# A nanobody against the molybdopterin synthase sulfur carrier subunit of Neoptera

The most distinctive residue of this site is a leucine on a strand: it offers a binder a greasy side chain and, beside it, a backbone able to hydrogen-bond. It belongs to the sulfur carrier subunit of molybdopterin synthase, a small protein that supplies sulfur for making the molybdenum cofactor. The sequence used here may be one domain of it.

Target: MADISAVEIQVLFFAKARELCGKKESQLLIPSATSYDNLLDEIVQKFSLEPIRDNLILAINEEYATSESEVHLKEGDQVAVIPPLSGG

Starting nanobody: QVQLVESGGGLVQAGGSLRLSCAASGITLRDYYVGWYRQAPGKERELVAGIFVFNGATYYADSVKGRFTISRDNAKNTVYLQMNSLKPEDTAVYYCAATDTTNVSNRYWGQGTQVTVSS

Co-folded model of the target and the binder:
């Protein structure tokens, strides 16, 4: 059972996000209920992803979340940080 | 050197209020989860309120909901616990702790401040 207010998740970094932060993955302690934008902002700040912030998409347990939805997380959930796909 | 310094404890009558402060040096609390814990004699230390300083998300134990409010002042690198409607069972040493959100084993503790609520 996850902590009432805080859970530890696994953050996975791909492509440019991985290059910028220098890691494939990291743990992160976060609130078990948060907004998509708050989660994204915390990840960007914690892992120095400001240069690509506006282009990142988060996928939670392999499912995309909308930017205006409330996000519910449990211990061990995986959050993938996905930069935009190249058009060419 | 990392330091967390609690202040604001004391003796108060039941129904009264106190405000605890946790001022940090050597770290920037914005990057931490800060919790207020309490420990009464013969009991385990328990988390009563917590805050993710970055975004302000808060947690309260059921025993203090509606009576305690945790808050932050990022400019002062300080977290507060406003304790209202105090009860004798709130009597304890109160500690603040700062947990690194990217490495939860990295936690710093303050020295503690005594809160005594007389009936």
């Amino acid at each position: 059972m996850a902590d009432i207010s805080a859970v530890e998740i696994q953050v996975l970094f791909f492509a440019k996000a991985r290059e910028l932060c220098g890691k494939k993955e990291s743990q992160l302690l976060i609130p078990s209920a948060t907004s998509y934008d708050n989660l994204l902002d915390e990840i960007v700040q914690k892992f120095s992803l400001e240069p690509i912030r506006d282009n990142l998409i988060l996928a939670i347990n392999e499912e995309y979340a909308t930017s205006e939805s409330e996000v519910h997380l449990k211990e061990g959930d995986q959050v993938a940080v996905i930069p935009p796909l190249s058009g060419g | 050197q990392v330091q967390l310094v609690e202040s604001g404890g004391g003796l108060v009558q039941a129904g009264g209020s106190l405000r605890l402060s946790c001022a940090a040096s050597g770290i920037t609390l914005r990057d931490y989860y800060v919790g207020w814990y309490r420990q009464a004699p013969g009991k385990e230390r328990e988390l009563v309120a917590g805050i993710f300083v970055f975004n302000g998300a808060t947690y309260y134990a059921d025993s203090v909901k509606g009576r305690f409010t945790i808050s932050r002042d990022n400019a002062k690198n300080t977290v507060y616990l406003q304790m209202n409607s105090l009860k004798p069972e709130d009597t304890a040493v109160y500690y603040c702790a700062a947990t690194d959100t990217t490495n939860v084993s990295n936690r710093y503790w303050g020295q503690g401040t005594q809160v005594t609520v007389s009936s």

Every structure and every outcome below is computed, not measured, and the predicted effects on binding may be mistaken. Numbering runs sequentially along each chain, so it does not follow an antibody scheme.

The leucine is target L29. Around it lie A6, I30 and P31, also nonpolar, while the helix residues D41, E42, Q45 and K46 give the site a polar, charged side. In the starting nanobody, T101 in CDR3 pairs backbone to backbone with L29, and Y33 in CDR1 rests against the same leucine. F52 in CDR2 covers the nonpolar patch, and its neighbor F54 lies over D41, E42 and Q45. Each trial below is compared with the incumbent, the best design so far.

1. Trial 1 makes the swap R30K/Y33F in CDR1. Predicted binding is reduced, and the starting design remains the incumbent. Binder R30 had no lasting contact with the target, while Y33 lay against target L29. The model of the variant settles on no reliable pose, so its new contacts cannot be read. Y33F removes only a hydroxyl, and no hydrogen bond from that hydroxyl was seen, so the contacts leave the drop unexplained.

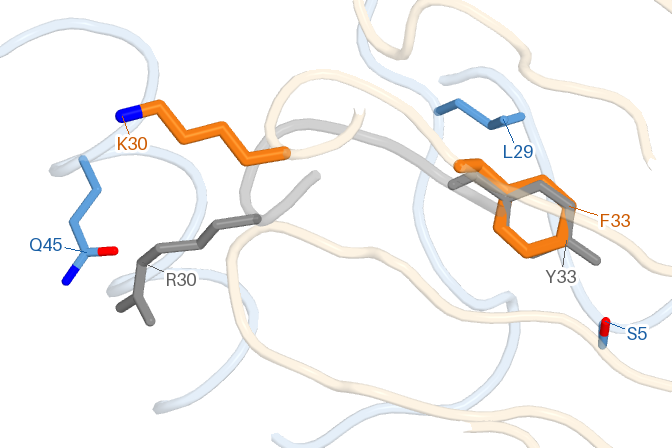
Close-up of R30K/Y33F with target residues S5, L29 and Q45; the old side chains are gray, the new ones orange and the target's residues blue. These views use one predicted model apiece and draw its polar contacts as dashes; the text counts only contacts that most of the models share.

2. Trial 2 turns to CDR3 with T101M/T102V. Predicted binding is greatly improved, and both swaps are carried forward. M101 keeps the backbone pairing with L29 and now lies over L29, E42 and K46, though T101's hydrogen bond to K46 is gone. V102 touches K46 and F47 just as T102 did. Binder D31 also gains a salt bridge with K46, at the price of sitting near the acidic E42. A likely reason for the gain is that methionine's longer, nonpolar side chain covers more of the target than threonine's, but the two swaps were not tested apart.

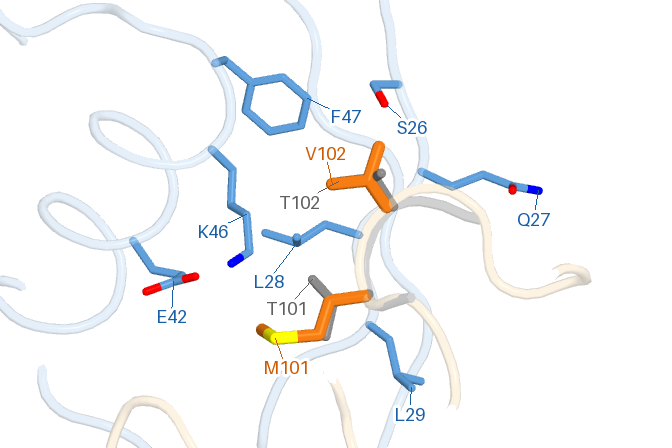
Close-up of T101M/T102V with target residues S26, Q27, L28, L29, E42, K46 and F47.

3. Trial 3 tries A57E/Y59F in CDR2. Predicted binding falls sharply, so the incumbent is kept. A57 had touched I4 and P31; E57 stays on P31 but loses I4. At position 59, the tyrosine's contact with D3 gives way to a phenylalanine contact with S5. The charge on glutamate probably suits the nonpolar P31 poorly, though Y59F may share the blame.

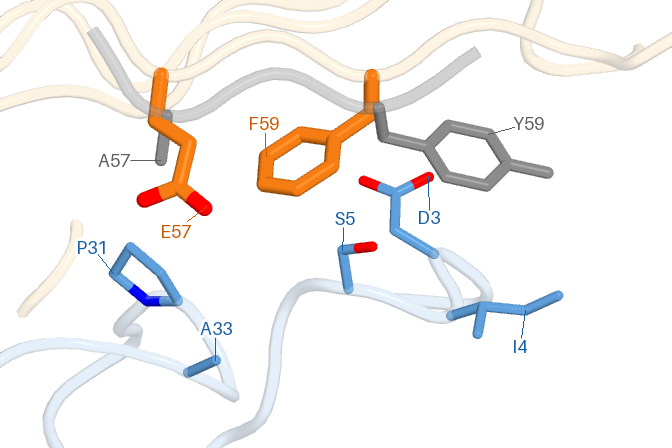
Close-up of A57E/Y59F with target residues D3, I4, S5, P31 and A33.

4. Trial 4 combines D31T/F54G/V102T. The result is a large reduction in predicted binding, and none of the three is kept. T31 has no charge with which to hold the salt bridge to K46 and only grazes that residue. G54 leaves I30, P31 and E42 without the contact F54 gave them. T102 still meets K46 and F47. The missing aromatic side chain at 54 is a plausible cause, but the trial cannot separate it from the other changes.

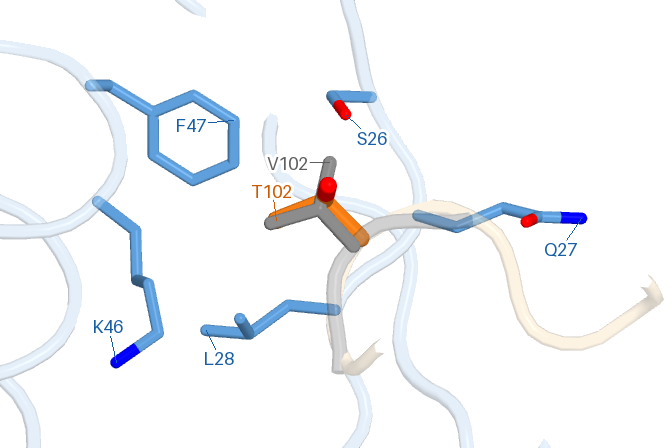
Close-up of V102T, one swap of the trial, with target residues S26, Q27, L28, K46 and F47.

5. Trial 5 swaps Y33V/N55Q/A57S. Predicted binding is reduced, and the incumbent stands. V33 loses A6 and only brushes L29, where Y33 had covered both. Q55 reaches N38 and E42, which N55 did not, while S57 keeps only a light touch on P31. The whole pose shifts: D31 exchanges its salt bridge with K46 for a hydrogen bond to Q45, and F54 moves from I30 toward D41 and Q45. Valine's smaller surface against L29 may contribute to the loss, but the shift blurs any single cause.

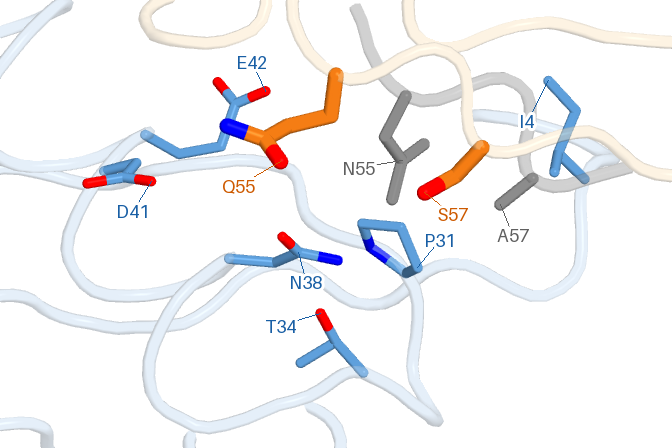
Close-up of N55Q/A57S, two swaps of the trial, with target residues I4, P31, T34, N38, D41 and E42.

6. Trial 6 stays in CDR2 with F54Y/N55Q/Y59L. This time predicted binding is improved, and all three swaps join the incumbent. L59 leaves D3 and settles against I4, S5 and A6. Q55 touches N38 and hydrogen-bonds to E42. Y54 keeps E42 but gives up I30 and P31, and D31 again trades its K46 salt bridge for a hydrogen bond to Q45. Leucine's nonpolar side chain probably suits I4 and A6 well. N55Q also appeared in the losing trial 5, so it does not guarantee a gain in every setting.

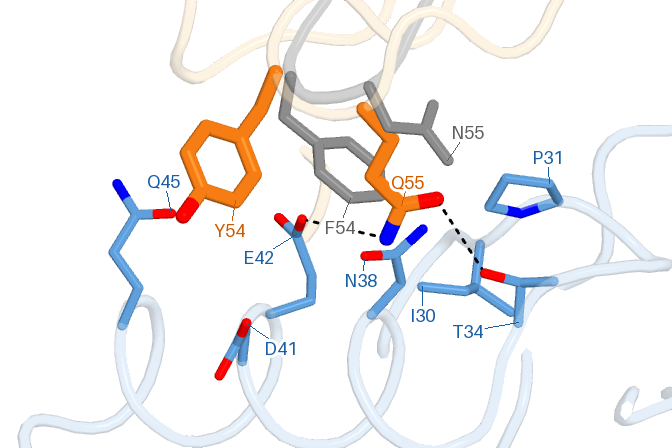
Close-up of F54Y/N55Q with target residues I30, P31, T34, N38, D41, E42 and Q45.

7. Trial 7 pairs R30W/M101Y. Predicted binding drops by a large margin, and M101 and R30 stay. Y101 keeps the backbone pairing with L29 and still touches L28, E42 and K46, but its side chain no longer covers L29. W30 merely skims Q45 and K46, much as R30 skimmed Q45. The bulky, partly polar tyrosine may replace methionine poorly at L29, although R30W came along with it.

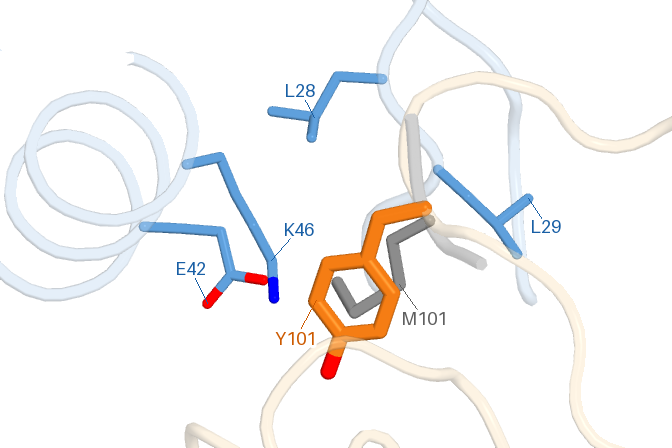
Close-up of M101Y with target residues L28, L29, E42 and K46.

8. Trial 8 introduces two prolines, A57P/V104P. Predicted binding is improved again, and both are carried forward. P57 stays against P31, as A57 did. P104 keeps its contact with E8 but exchanges L29 for Q27. Nearby, the side chain of Q55 now hydrogen-bonds to the backbone of N38 and also rests on E42. Proline is larger than alanine and still nonpolar, a plausible match for P31, but such small contact changes do not fully explain the gain.

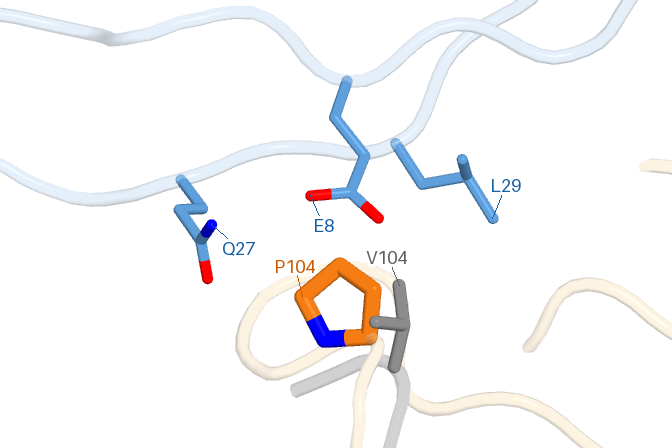
Close-up of V104P with target residues E8, Q27 and L29.

9. Trial 9 tests F52N/L59V. Predicted binding is far lower, and the incumbent is unchanged. F52 had covered A6, L29, I30 and P31, while L59 had rested on I4 and S5. The variant yields no dependable pose, so what replaces those contacts is unknown. Asparagine is polar and smaller than phenylalanine, which likely makes it a poor partner for that nonpolar patch; the part played by L59V stays open.

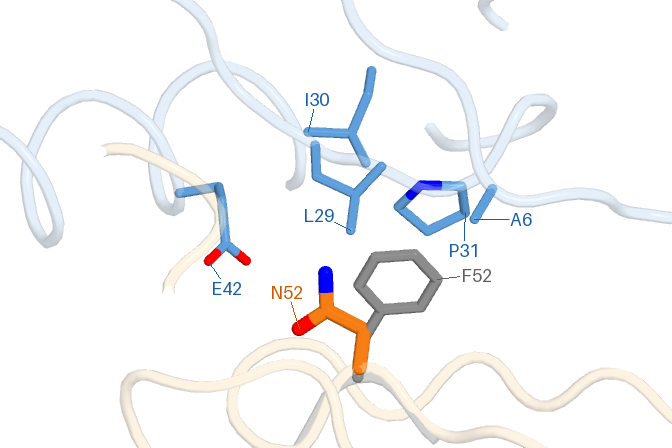
F52N laid onto the earlier design's pose, with target residues A6, L29, I30, P31 and E42.

10. Trial 10 revisits the same residue with F52Y/P104N. The outcome is another large fall in predicted binding, and neither swap is kept. Again the model gives no trustworthy placement, so the fate of F52's nonpolar contacts and of P104's contacts with E8 and Q27 cannot be followed. Tyrosine keeps the ring but adds a polar hydroxyl, which may be unwelcome among A6, L29, I30 and P31. P104N could matter as much.

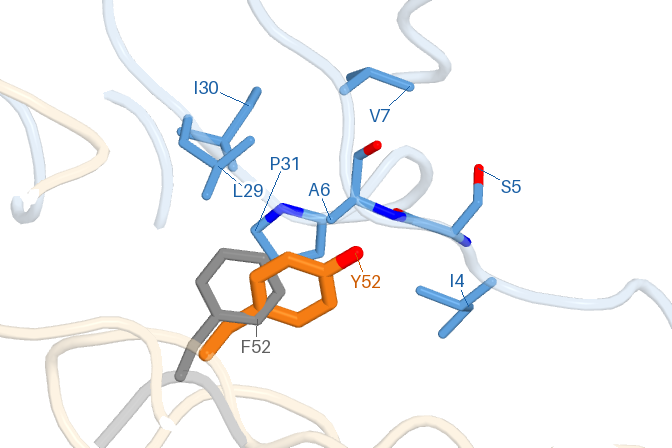
F52Y laid onto the earlier design's pose, with target residues I4, S5, A6, V7, L29, I30 and P31.

11. Trial 11 changes three contact residues at once, Y54F/Q55S/M101T. Predicted binding is strongly reduced, and the incumbent holds. F54 still covers D41, E42 and Q45 but lacks the hydroxyl, and the hydrogen bond to D41 is lost. S55 hydrogen-bonds to E42 through both backbone and side chain, yet loses Q55's bond to the backbone of N38. T101 keeps its pairing and contact with L29 but no longer reaches E42 or K46. Threonine's shorter side chain is one likely contributor, in keeping with trial 2.

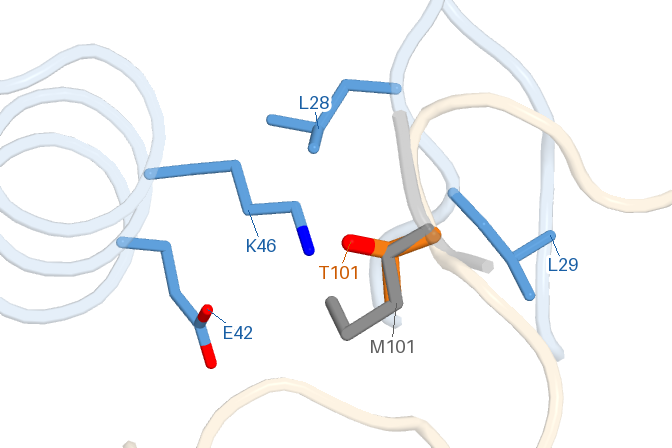
Close-up of M101T with target residues L28, L29, E42 and K46.

12. Trial 12 makes F52N/Y54F. Predicted binding is much reduced, and both residues revert. No firm pose emerges, so neither F52's nonpolar contacts nor Y54's hydrogen bond to D41 can be traced in the variant. Polar asparagine facing the patch around L29 is a reasonable suspect, since F52N also featured in trial 9, but it has not been tested alone.

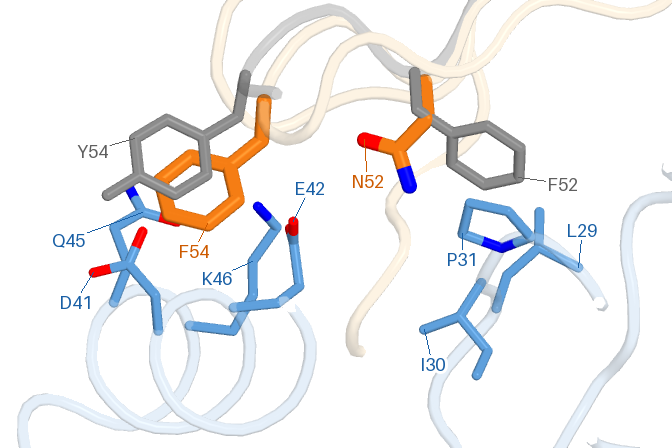
F52N/Y54F laid onto the earlier design's pose, with target residues L29, I30, P31, D41, E42, Q45 and K46.

13. Trial 13 swaps Y33W/Y54G. Predicted binding is reduced, though less severely than in trial 12, and the incumbent continues. W33 keeps L29 and adds A6. G54 makes no lasting contact, so the hydrogen bond to D41 and the cover over E42 and Q45 disappear; Q55 gains a hydrogen bond to E42. The loss of the whole side chain at 54 probably outweighs what W33 adds.

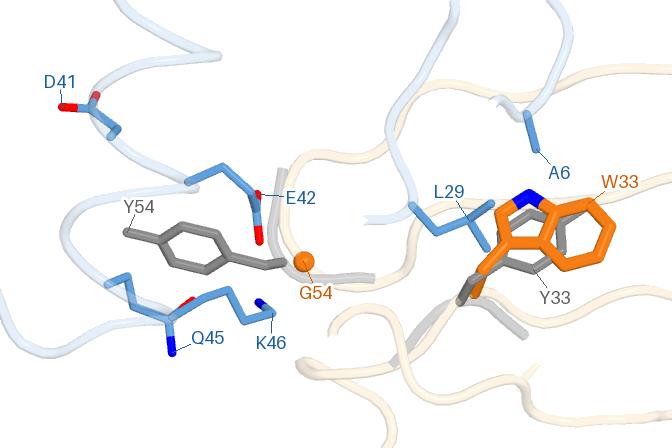
Close-up of Y33W/Y54G with target residues A6, L29, D41, E42, Q45 and K46.

14. Trial 14 goes to Y33H/Y54N/P104A. Predicted binding falls heavily, and all three are dropped. The incumbent's contacts here were Y33 with L29, Y54 with D41, E42 and Q45, and P104 with E8 and Q27. The variant has no reliable pose to set against them. Each new side chain is smaller than the old one, so lost surface is a fair guess, with no way to rank the three.

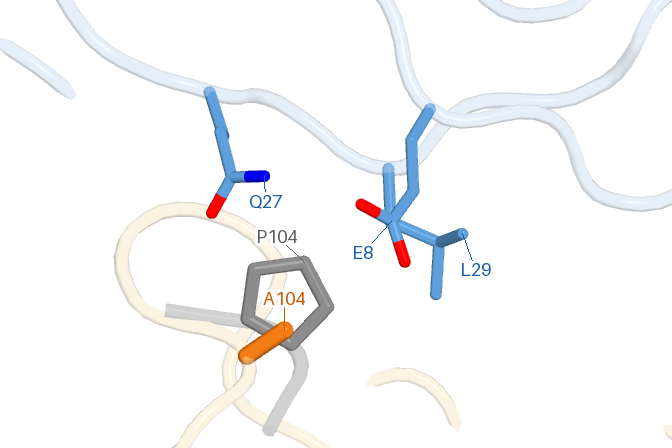
P104A laid onto the earlier design's pose, with target residues E8, Q27 and L29.

15. Trial 15 brings in Q55Y/L59W/M101H. Predicted binding is much lower, and the incumbent survives. Y55 hydrogen-bonds to E42 but not to the backbone of N38. W59 touches I4 and S5, just as L59 did. H101 keeps the backbone pairing and gains a hydrogen bond to E42, yet its side chain leaves L29. Y54 also loses E42 and Q45. Histidine, more polar than methionine, is probably less suited to L29.

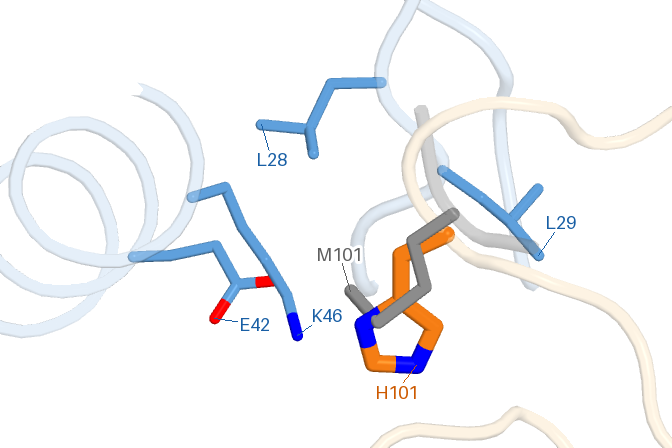
Close-up of M101H with target residues L28, L29, E42 and K46.

16. Trial 16 tries Y33S/P57W. Predicted binding is greatly reduced, and the incumbent is retained. Y33 had rested on L29 and P57 on P31; the variant's pose is too uncertain to show what follows. Serine is small and polar while tryptophan is far bulkier than proline, so poor fit at either place is possible.

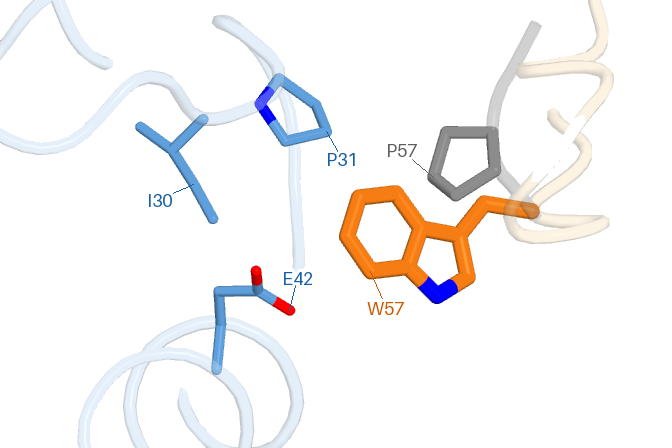
Close-up of P57W with target residues I30, P31 and E42.

The overall best is therefore the design from trial 8, with predicted binding far better than the starting nanobody's and a modelled pose that is confident. It carries F54Y, N55Q, A57P, Y59L, T101M, T102V and V104P.

Final nanobody: QVQLVESGGGLVQAGGSLRLSCAASGITLRDYYVGWYRQAPGKERELVAGIFVYQGPTLYADSVKGRFTISRDNAKNTVYLQMNSLKPEDTAVYYCAATDMVNPSNRYWGQGTQVTVSS

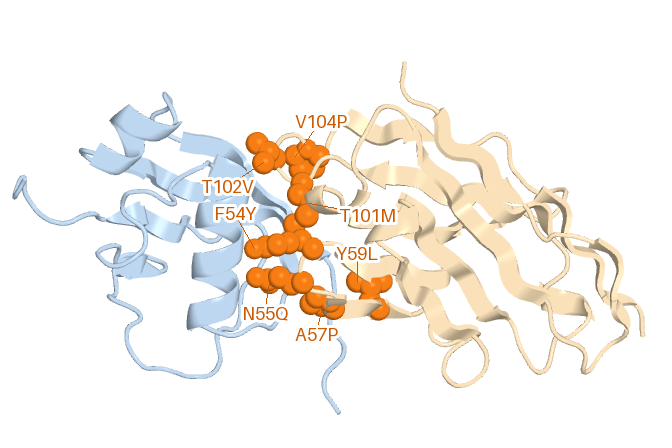
The whole final complex, with the target pale blue, the binder pale orange and the side chains that differ from the start as orange spheres.

What this target wants, as far as the predictions go, is a nonpolar center with a polar rim. They favor F52 over A6, L29, I30 and P31; asparagine and tyrosine there appear only in trials with large losses, always with a partner swap. They favor methionine at 101, which covers L29 while its backbone pairs with it; threonine, tyrosine and histidine all accompany large losses. Y33 is also best left alone, since every replacement tried came in a losing trial, though never by itself.

On the rim, an aromatic residue at 54 looks valuable. Tyrosine can add a hydrogen bond to D41, while glycine and asparagine are best avoided. Q55 can serve N38 and E42, but its record is mixed. D31 can answer Q45 or K46, and its one replacement, threonine, fared badly in company.

At the edges, the predictions favor a compact nonpolar residue at 57, with proline ahead of alanine and with serine, glutamate and tryptophan avoided. They favor leucine at 59 near I4 and S5, and proline at 104 near E8 and Q27. V102 suits K46 and F47, but threonine makes the same contacts, so its own worth is unsettled. Most of these swaps were tested together, so testing them singly would be the surest way to sharpen the advice.